# Tracing substitutions in a minibinder

The target was H/ACA ribonucleoprotein complex subunit 2 from Bacillariophyta.

Target sequence: MADEGPPKKKSKKEKRKSTDTAASSADKAKDAEAKDAADTPTYEERCKAINILASPLASKKSTKKAHKLVRKASQSKSLRRGVKELVKGIRKGDRGLAILAGDVFPIDVMSHIPILLEEHGVPYLFVPSKRDLGAAACTKRPTSCVLIKDKKGDGKEIDGKDLFDALVDEAKEYDPTKK

Starting minibinder: GESYLDHYLENAGELWERVKEYIESMSFEEIREFHLRLKIAVRRRLREAGLGKLPVVLFLSIEGGEYVLYIVSKEPISEEIIRIVERAFEEVSQ

Predicted structure:
Amino acid sequence: MADEGPPKKKSKKEKRKSTDTAASSADKAKDAEAKDAADTPTYEERCKAINILASPLASKKSTKKAHKLVRKASQSKSLRRGVKELVKGIRKGDRGLAILAGDVFPIDVMSHIPILLEEHGVPYLFVPSKRDLGAAACTKRPTSCVLIKDKKGDGKEIDGKDLFDALVDEAKEYDPTKK
Amino acid sequence: GESYLDHYLENAGELWERVKEYIESMSFEEIREFHLRLKIAVRRRLREAGLGKLPVVLFLSIEGGEYVLYIVSKEPISEEIIRIVERAFEEVSQ
Repeated sequence: MADEGPPKKKSKKEKRKSTDTAASSADKAKDAEAKDAADTPTYEERCKAINILASPLASKKSTKKAHKLVRKASQSKSLRRGVKELVKGIRKGDRGLAILAGDVFPIDVMSHIPILLEEHGVPYLFVPSKRDLGAAACTKRPTSCVLIKDKKGDGKEIDGKDLFDALVDEAKEYDPTKK
Repeated sequence: GESYLDHYLENAGELWERVKEYIESMSFEEIREFHLRLKIAVRRRLREAGLGKLPVVLFLSIEGGEYVLYIVSKEPISEEIIRIVERAFEEVSQ
């Protein structure tokens, strides 16, 4: 008759409820964040709404890398954000990697940016969503384009140099090679 | 002074219809490849025509459920540029 109250069942690793209240709240917060992410259009869904000029468009994997690098550049103040800052920076001689959103309308907002970048030899990649790019740049506003500078203001190596170099190499592979 | 691109060609309509028909059945990756090949062909033909320094960009914009093809340039879009774009499309679609 020693079936009642086996220590194993009463200790119940499952619900130890009072000790797991904080963990349960954290799990709910994660679930809420996951649900918000799940309600966001997929990479593939976002790609249906982009301009066909959005070439080279970063793959799903490279889009994640680009967002990570944009966030690092924003936090270390080596990011120019938006059309006016990007244009000004390029003309002052800033160089690096530009990330452009492929879902910017009307077309006039973005049409001159690839032209300018190609004129100045600045590699660029499109990502599907201006809202996601804005979030990566640490803002609540949609962001049509950013310039990730290749050096900090003090001349030191940027944060995320390996990501930067990999994405630049990818952008150059999609650029018209000197043919 | 801001240097924006103020010119575009709306009457790429015949070319747009051909591009639309060509890409209509393509997967997204196929469209990416096509667009890259088209960009390369346009740049090459511009260089061959002595226009290698002239940036020319193609936008396919969706307005009210309809596609509109734009040719975008910092200079007025000439018949030569239109022909170059059309020939580039013919090259990559064959």

Every structure and binding outcome here was predicted, not measured.

## 1. Positions 23 and 44

The binder's helical isoleucine 23 was changed to valine and arginine 44 to tyrosine. Their original contacts were unknown, as the starting design could not be placed reliably. This variant was predicted to bind less avidly and was dropped. Its placement was also uncertain, leaving no structural explanation.

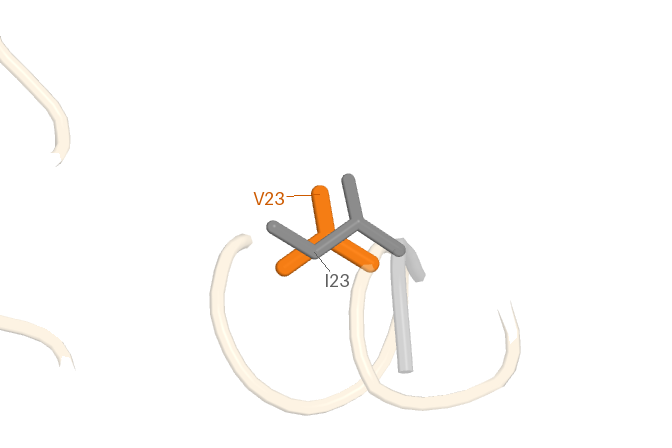
Isoleucine 23 to valine, with the old side chain gray and the new orange; target residues, blue in other close-ups, are too distant to appear. Each close-up shows one of several predicted models, with close polar atoms joined by dashes; only those that persist from model to model count as bonds in the text.

## 2. Positions 40, 61 and 70

Helical isoleucine 40 was changed to glutamate and, in the strands, serine 61 to tryptophan and tyrosine 70 to asparagine. None had known contacts. The combination was annotated as affinity-reducing in the prediction and discarded. No reliable binding geometry emerged.

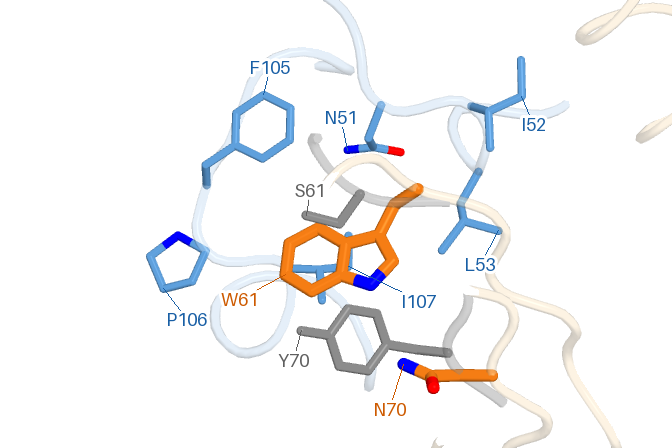
Serine 61 to tryptophan and tyrosine 70 to asparagine, with target Asn51–Leu53 and Phe105–Ile107.

## 3. Position 62

Isoleucine 62, in the second strand and without known contacts, was changed to arginine. With this substitution, binding was expected to be better, and the variant became the parent sequence. Arg62 hydrogen-bonded to the backbone of target Lys48 and Ile50. Unlike isoleucine, arginine has a side chain that donates hydrogen bonds, which plausibly anchored the binder.

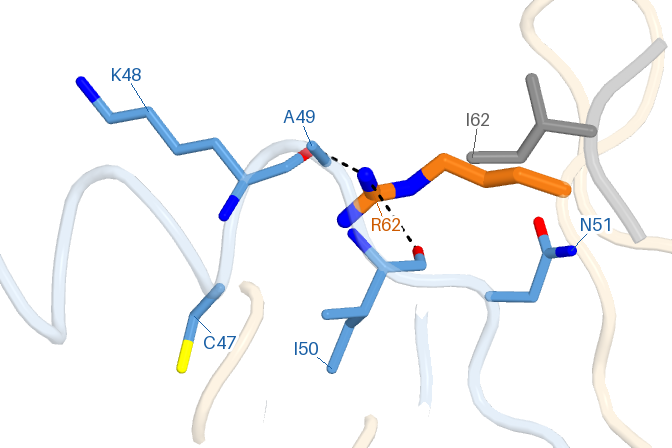
Isoleucine 62 to arginine, with target Cys47–Asn51.

## 4. Positions 6 and 62

First-strand aspartate 6, lacking persistent contacts, was changed to tyrosine, and arginine 62, bonded to the target backbone, to glutamine. Together they sharply lowered predicted affinity and were rejected. Placement became uncertain. Shorter, neutral glutamine may have missed the backbone, though Tyr6 could also have contributed.

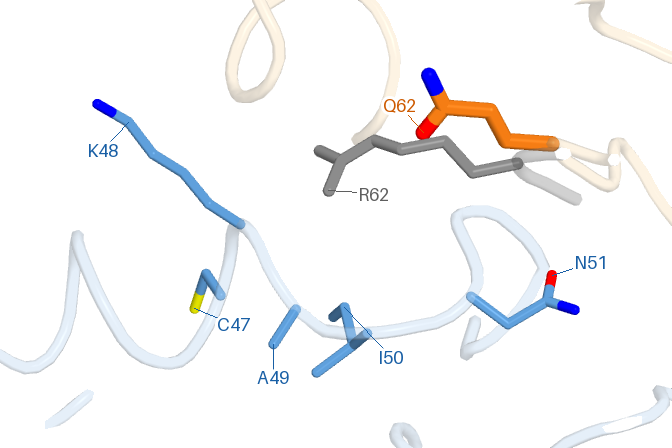
Arginine 62 to glutamine, with target Cys47–Asn51.

## 5. Positions 28, 58 and 60

Phenylalanine 28 and leucine 58 were changed to glutamate, and leucine 60 to tyrosine. Helical Phe28 had rested against target Cys47 and Leu57, while the second-strand leucines grazed target Asn51–Ala54. The variant performed far worse than the parent sequence in the prediction and was dropped. It had no dependable placement, perhaps because charges suited these largely nonpolar contacts poorly.

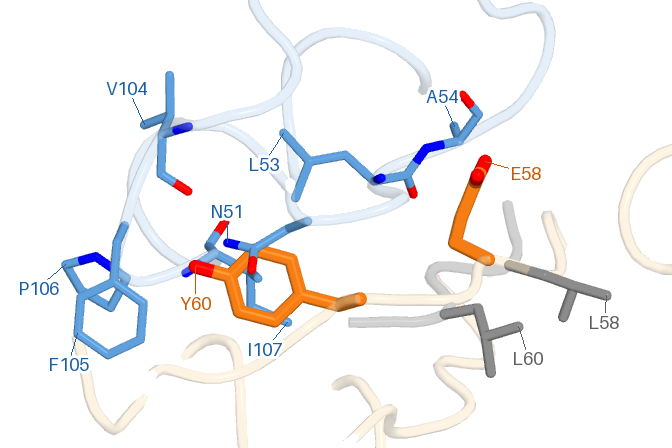
Leucine 60 to tyrosine and leucine 58 to glutamate, with target Asn51, Leu53, Ala54 and Val104–Ile107.

## 6. Position 7

First-strand histidine 7, which had no consistent target partner, was changed to tyrosine. The variant was predicted to bind far less avidly, so the parent sequence stayed. The complex became poorly defined, for reasons the contacts did not reveal.

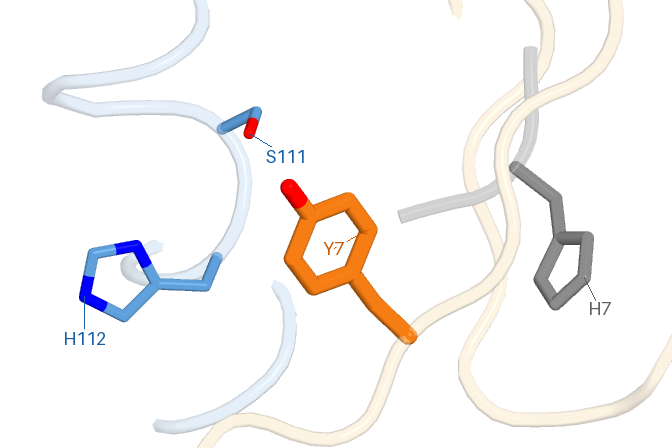
Histidine 7 to tyrosine, with target Ser111 and His112.

## 7. Position 72

Third-strand valine 72, lying against target Ser111 and Ile115, was changed to alanine. The computed annotation was strongly affinity-reducing, and the variant was discarded. No reliable placement remained, possibly because this parent sequence depended on valine's extra bulk.

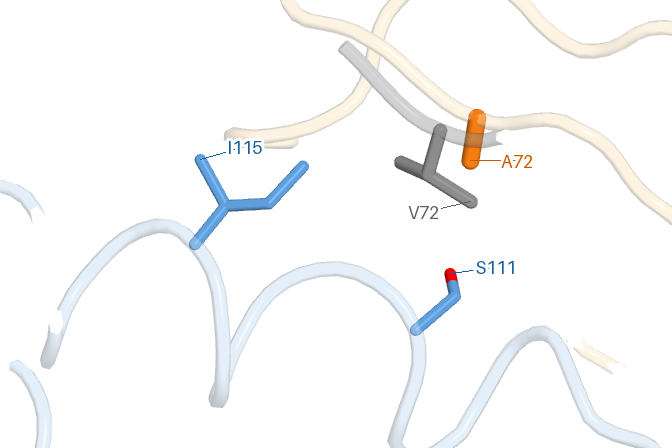
Valine 72 to alanine, with target Ser111 and Ile115.

## 8. Position 6

Aspartate 6, without lasting target contacts, was changed to glutamine. Binding was expected to be poorer, and aspartate stayed. Gln6 found no partner either, while binder Ile40 and Phe59 lost contact with target Pro176 and Ala54, respectively, suggesting an indirect effect.

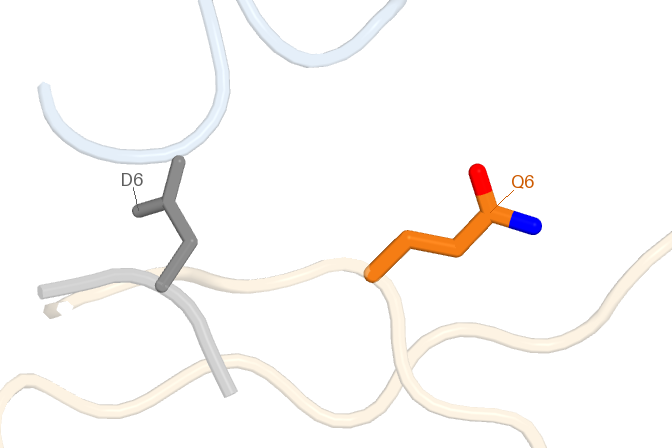
Aspartate 6 to glutamine, with no target residue nearby.

## 9. Positions 7, 16 and 24

Histidine 7 was changed to tyrosine and, in the first helix, tryptophan 16 to alanine and glutamate 24 to arginine. None had consistently touched the target. The combination raised predicted affinity and was carried forward.

Binder Tyr7 met target His112 and binder Leu9 reached target Asp108, although binder Lys39 lost its hydrogen bond to target Tyr124. Since Tyr7 alone had fared badly, its effect apparently depended on the accompanying substitutions.

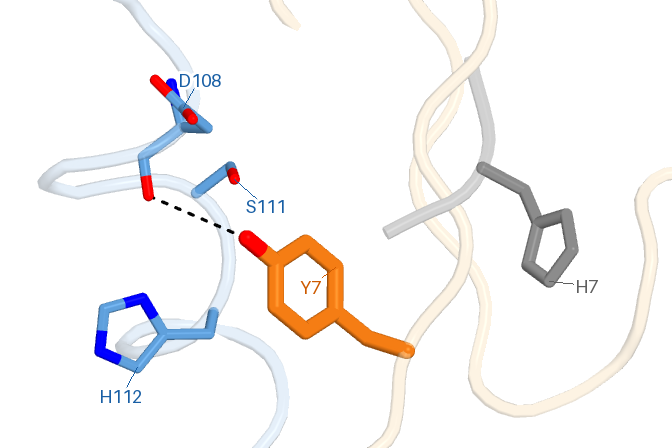
Histidine 7 to tyrosine, with target Asp108, Ser111 and His112.

## 10. Positions 56, 60 and 62

Valine 56 was changed to isoleucine, leucine 60 to alanine and arginine 62 to lysine. Loop residue Val56 had brushed target Ile115 and Glu118. Leu60 had packed and paired backbones with target Leu53, while Arg62 bonded to the backbone of target Lys48 and Asn51.

The variant performed far worse in the prediction and was rejected. Its placement was unresolved. Reduced packing and lysine's more limited hydrogen bonding were plausible but inseparable causes.

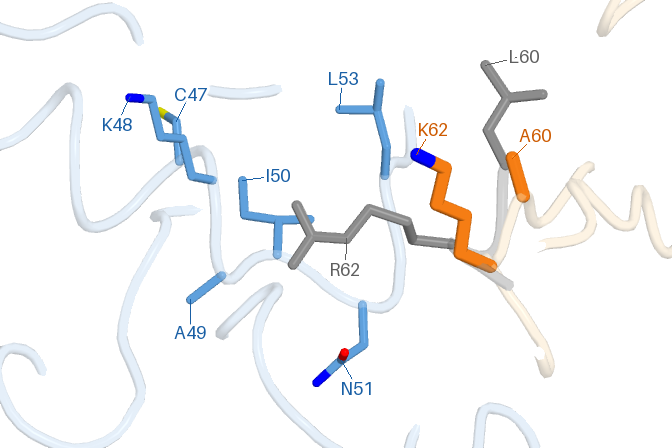
Leucine 60 to alanine and arginine 62 to lysine, with target Cys47–Asn51 and Leu53.

## 11. Position 55

Proline 55, in a loop against target Ile115, was changed to glycine. The variant was predicted to bind less avidly, so proline stayed. Gly55 only skimmed that isoleucine; removing the ring probably cost both packing and rigidity.

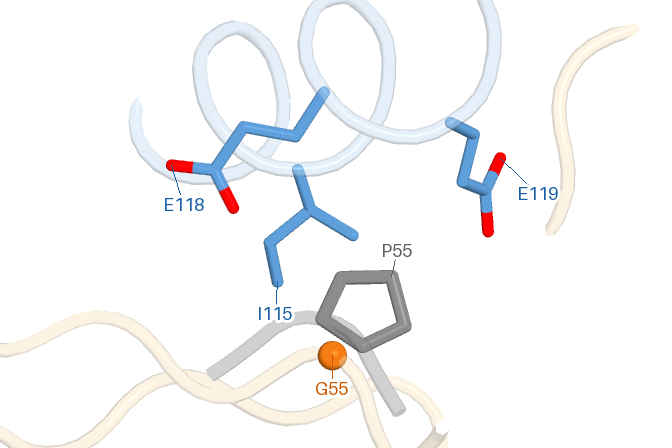
Proline 55 to glycine, with target Ile115, Glu118 and Glu119.

## 12. Position 32

Second-helix arginine 32, which touched target Leu57 and hydrogen-bonded to its backbone, was changed to leucine. The substitution was computed to be affinity-reducing and was dropped. Leu32 contacted target Leu53 and Leu57, but nonpolar packing apparently could not replace the hydrogen bond.

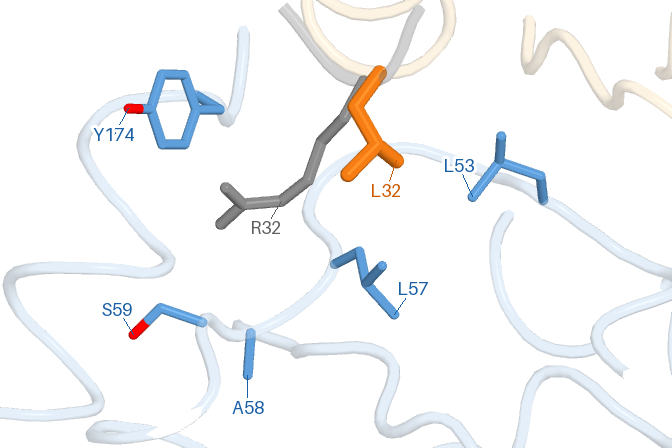
Arginine 32 to leucine, with target Leu53, Leu57–Ser59 and Tyr174.

## 13. Positions 72 and 74

Valine 72, against target Ser111 and Ile115, was changed to alanine, and loop lysine 74, salt-bridged to target Glu119, to arginine. With both, binding was expected to be far better, and this became the parent sequence.

The binder shifted. Both new residues touched target Ile115, and Arg74 kept the salt bridge. Binder Tyr4 and Leu5 engaged target Ser18, while binder Leu9 left target Asp108. Arginine may have compensated for the smaller alanine, previously harmful alone, but neither was tested separately in this background.

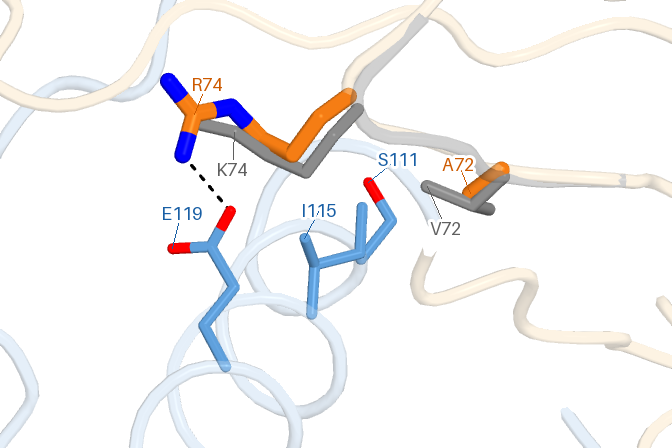
Lysine 74 to arginine and valine 72 to alanine, with target Ser111, Ile115 and Glu119.

## 14. Position 74

Arginine 74, touching target Ile115 and salt-bridged to target Glu119, was changed to phenylalanine. This greatly lowered predicted affinity, and arginine stayed. The binder could no longer be placed confidently, plausibly because an uncharged ring cannot form the salt bridge.

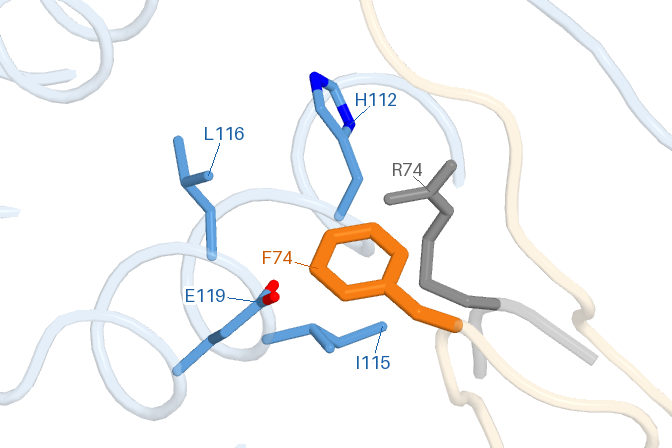
Arginine 74 to phenylalanine, with target His112, Ile115, Leu116 and Glu119.

## 15. Positions 10 and 32

First-strand glutamate 10, against target Lys13, was changed to aspartate, and arginine 32, bonded to target Leu57, to threonine. The variant performed worse in the prediction and was discarded. Asp10 had no steady partner, Thr32 touched only target Leu53, and binder Tyr4 and Leu5 released target Ser18. Either shortened side chain could have been responsible.

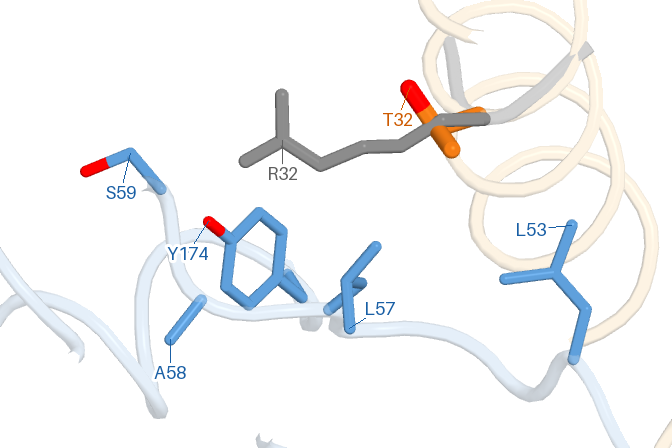
Arginine 32 to threonine, with target Leu53, Leu57–Ser59 and Tyr174.

## 16. Positions 7 and 10

Tyrosine 7 was changed to tryptophan and glutamate 10 to aspartate. Tyr7 had contacted target Arg16, Ser18, Ser111, His112 and Ile115, and Glu10 had touched target Lys13. The variant was predicted to bind less avidly and was dropped.

Trp7 still hydrogen-bonded to target Ser111 and touched target His112 and Ile115. However, the two positions lost target Lys13, Arg16 and Ser18, and binder Leu9 and His35 each lost a hydrogen bond, possibly explaining the decline.

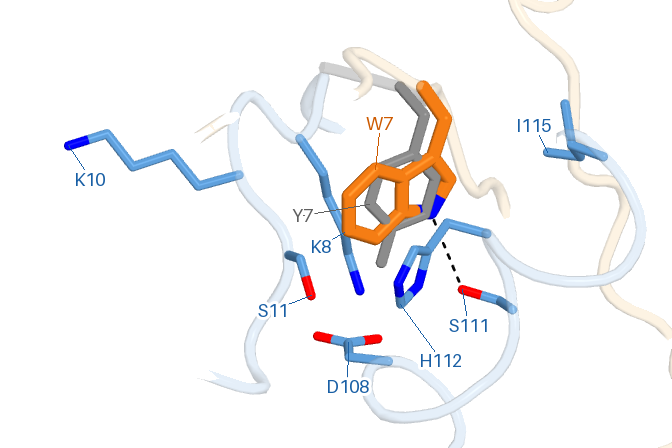
Tyrosine 7 to tryptophan, with target residues including Ser111, His112 and Ile115.

## 17. Position 60

Leucine 60, packed and backbone-paired with target Leu53, was changed to tryptophan. The computed annotation was affinity-reducing, so leucine stayed. Trp60 preserved both interactions. Binder Leu9 and Arg32 gained contacts, but binder Tyr4 and Leu5 lost target Ser18, suggesting that the bulkier ring altered the overall fit.

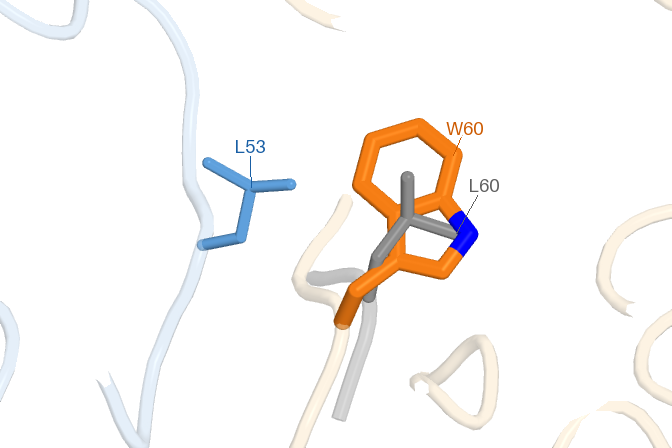
Leucine 60 to tryptophan, with target Leu53.

## 18. Position 11

First-strand asparagine 11, without a regular target partner, was changed to proline. Binding was expected to be better, and proline was kept. Pro11 made no steady contact either. Binder His35 switched its hydrogen bond from target Leu53 to Ser55, and binder Arg47 reached target Thr177. Proline may have acted indirectly by restricting the backbone.

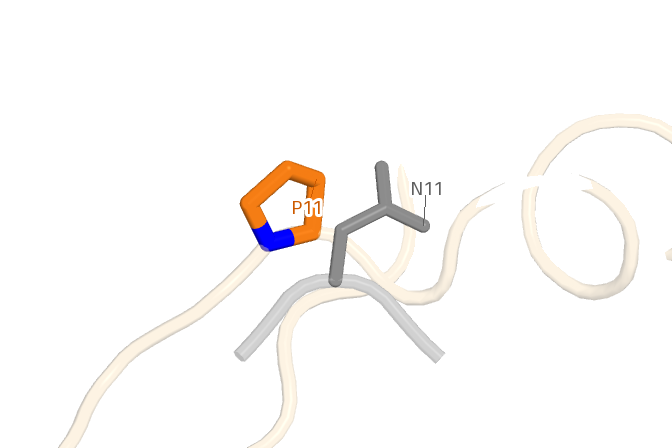
Asparagine 11 to proline, with no target residue nearby.

## What the predictions favored

The best design carried Tyr7, Pro11, Ala16, Arg24, Arg62, Ala72 and Arg74. It had a confidently modelled interface and was predicted to bind far better than the start.

Final sequence: GESYLDYYLEPAGELAERVKEYIRSMSFEEIREFHLRLKIAVRRRLREAGLGKLPVVLFLSREGGEYVLYIASREPISEEIIRIVERAFEEVSQ

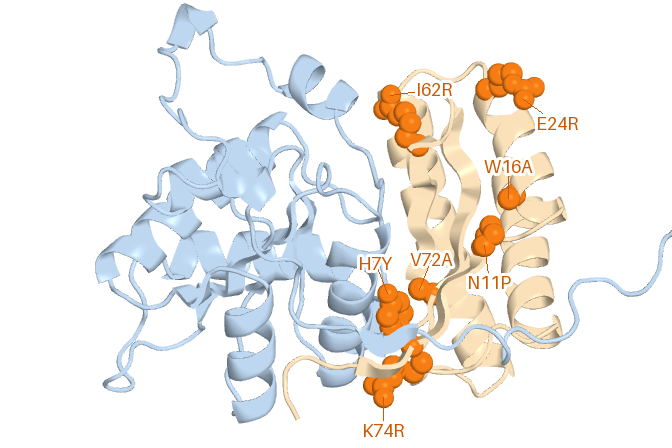
The final complex, with the target pale blue, the binder pale orange and substituted side chains as orange spheres.

Along target Lys48–Leu57, the predictions favored hydrogen bonds to the backbone, supplied by binder arginines at 32 and 62 and by strand pairing at 60 and 62. Nonpolar binder Phe28, Phe59 and Leu60 added packing.

Against the target helix bearing Ser111, His112 and Ile115, they favored binder Pro55 and, in their respective combinations, Tyr7 and Ala72. Positive binder side chains complemented target acids: Arg74 paired with Glu119, Lys39 with Glu118 and Arg47 with Asp175.

The predictions disfavored leucine at binder position 32, phenylalanine at 74, glycine at 55, tryptophan at 60 and glutamine at 6, along with combinations that replaced Arg62 or put acids at 28 and 58. They also argued against introducing Tyr7 or Ala72 without the accompanying substitutions.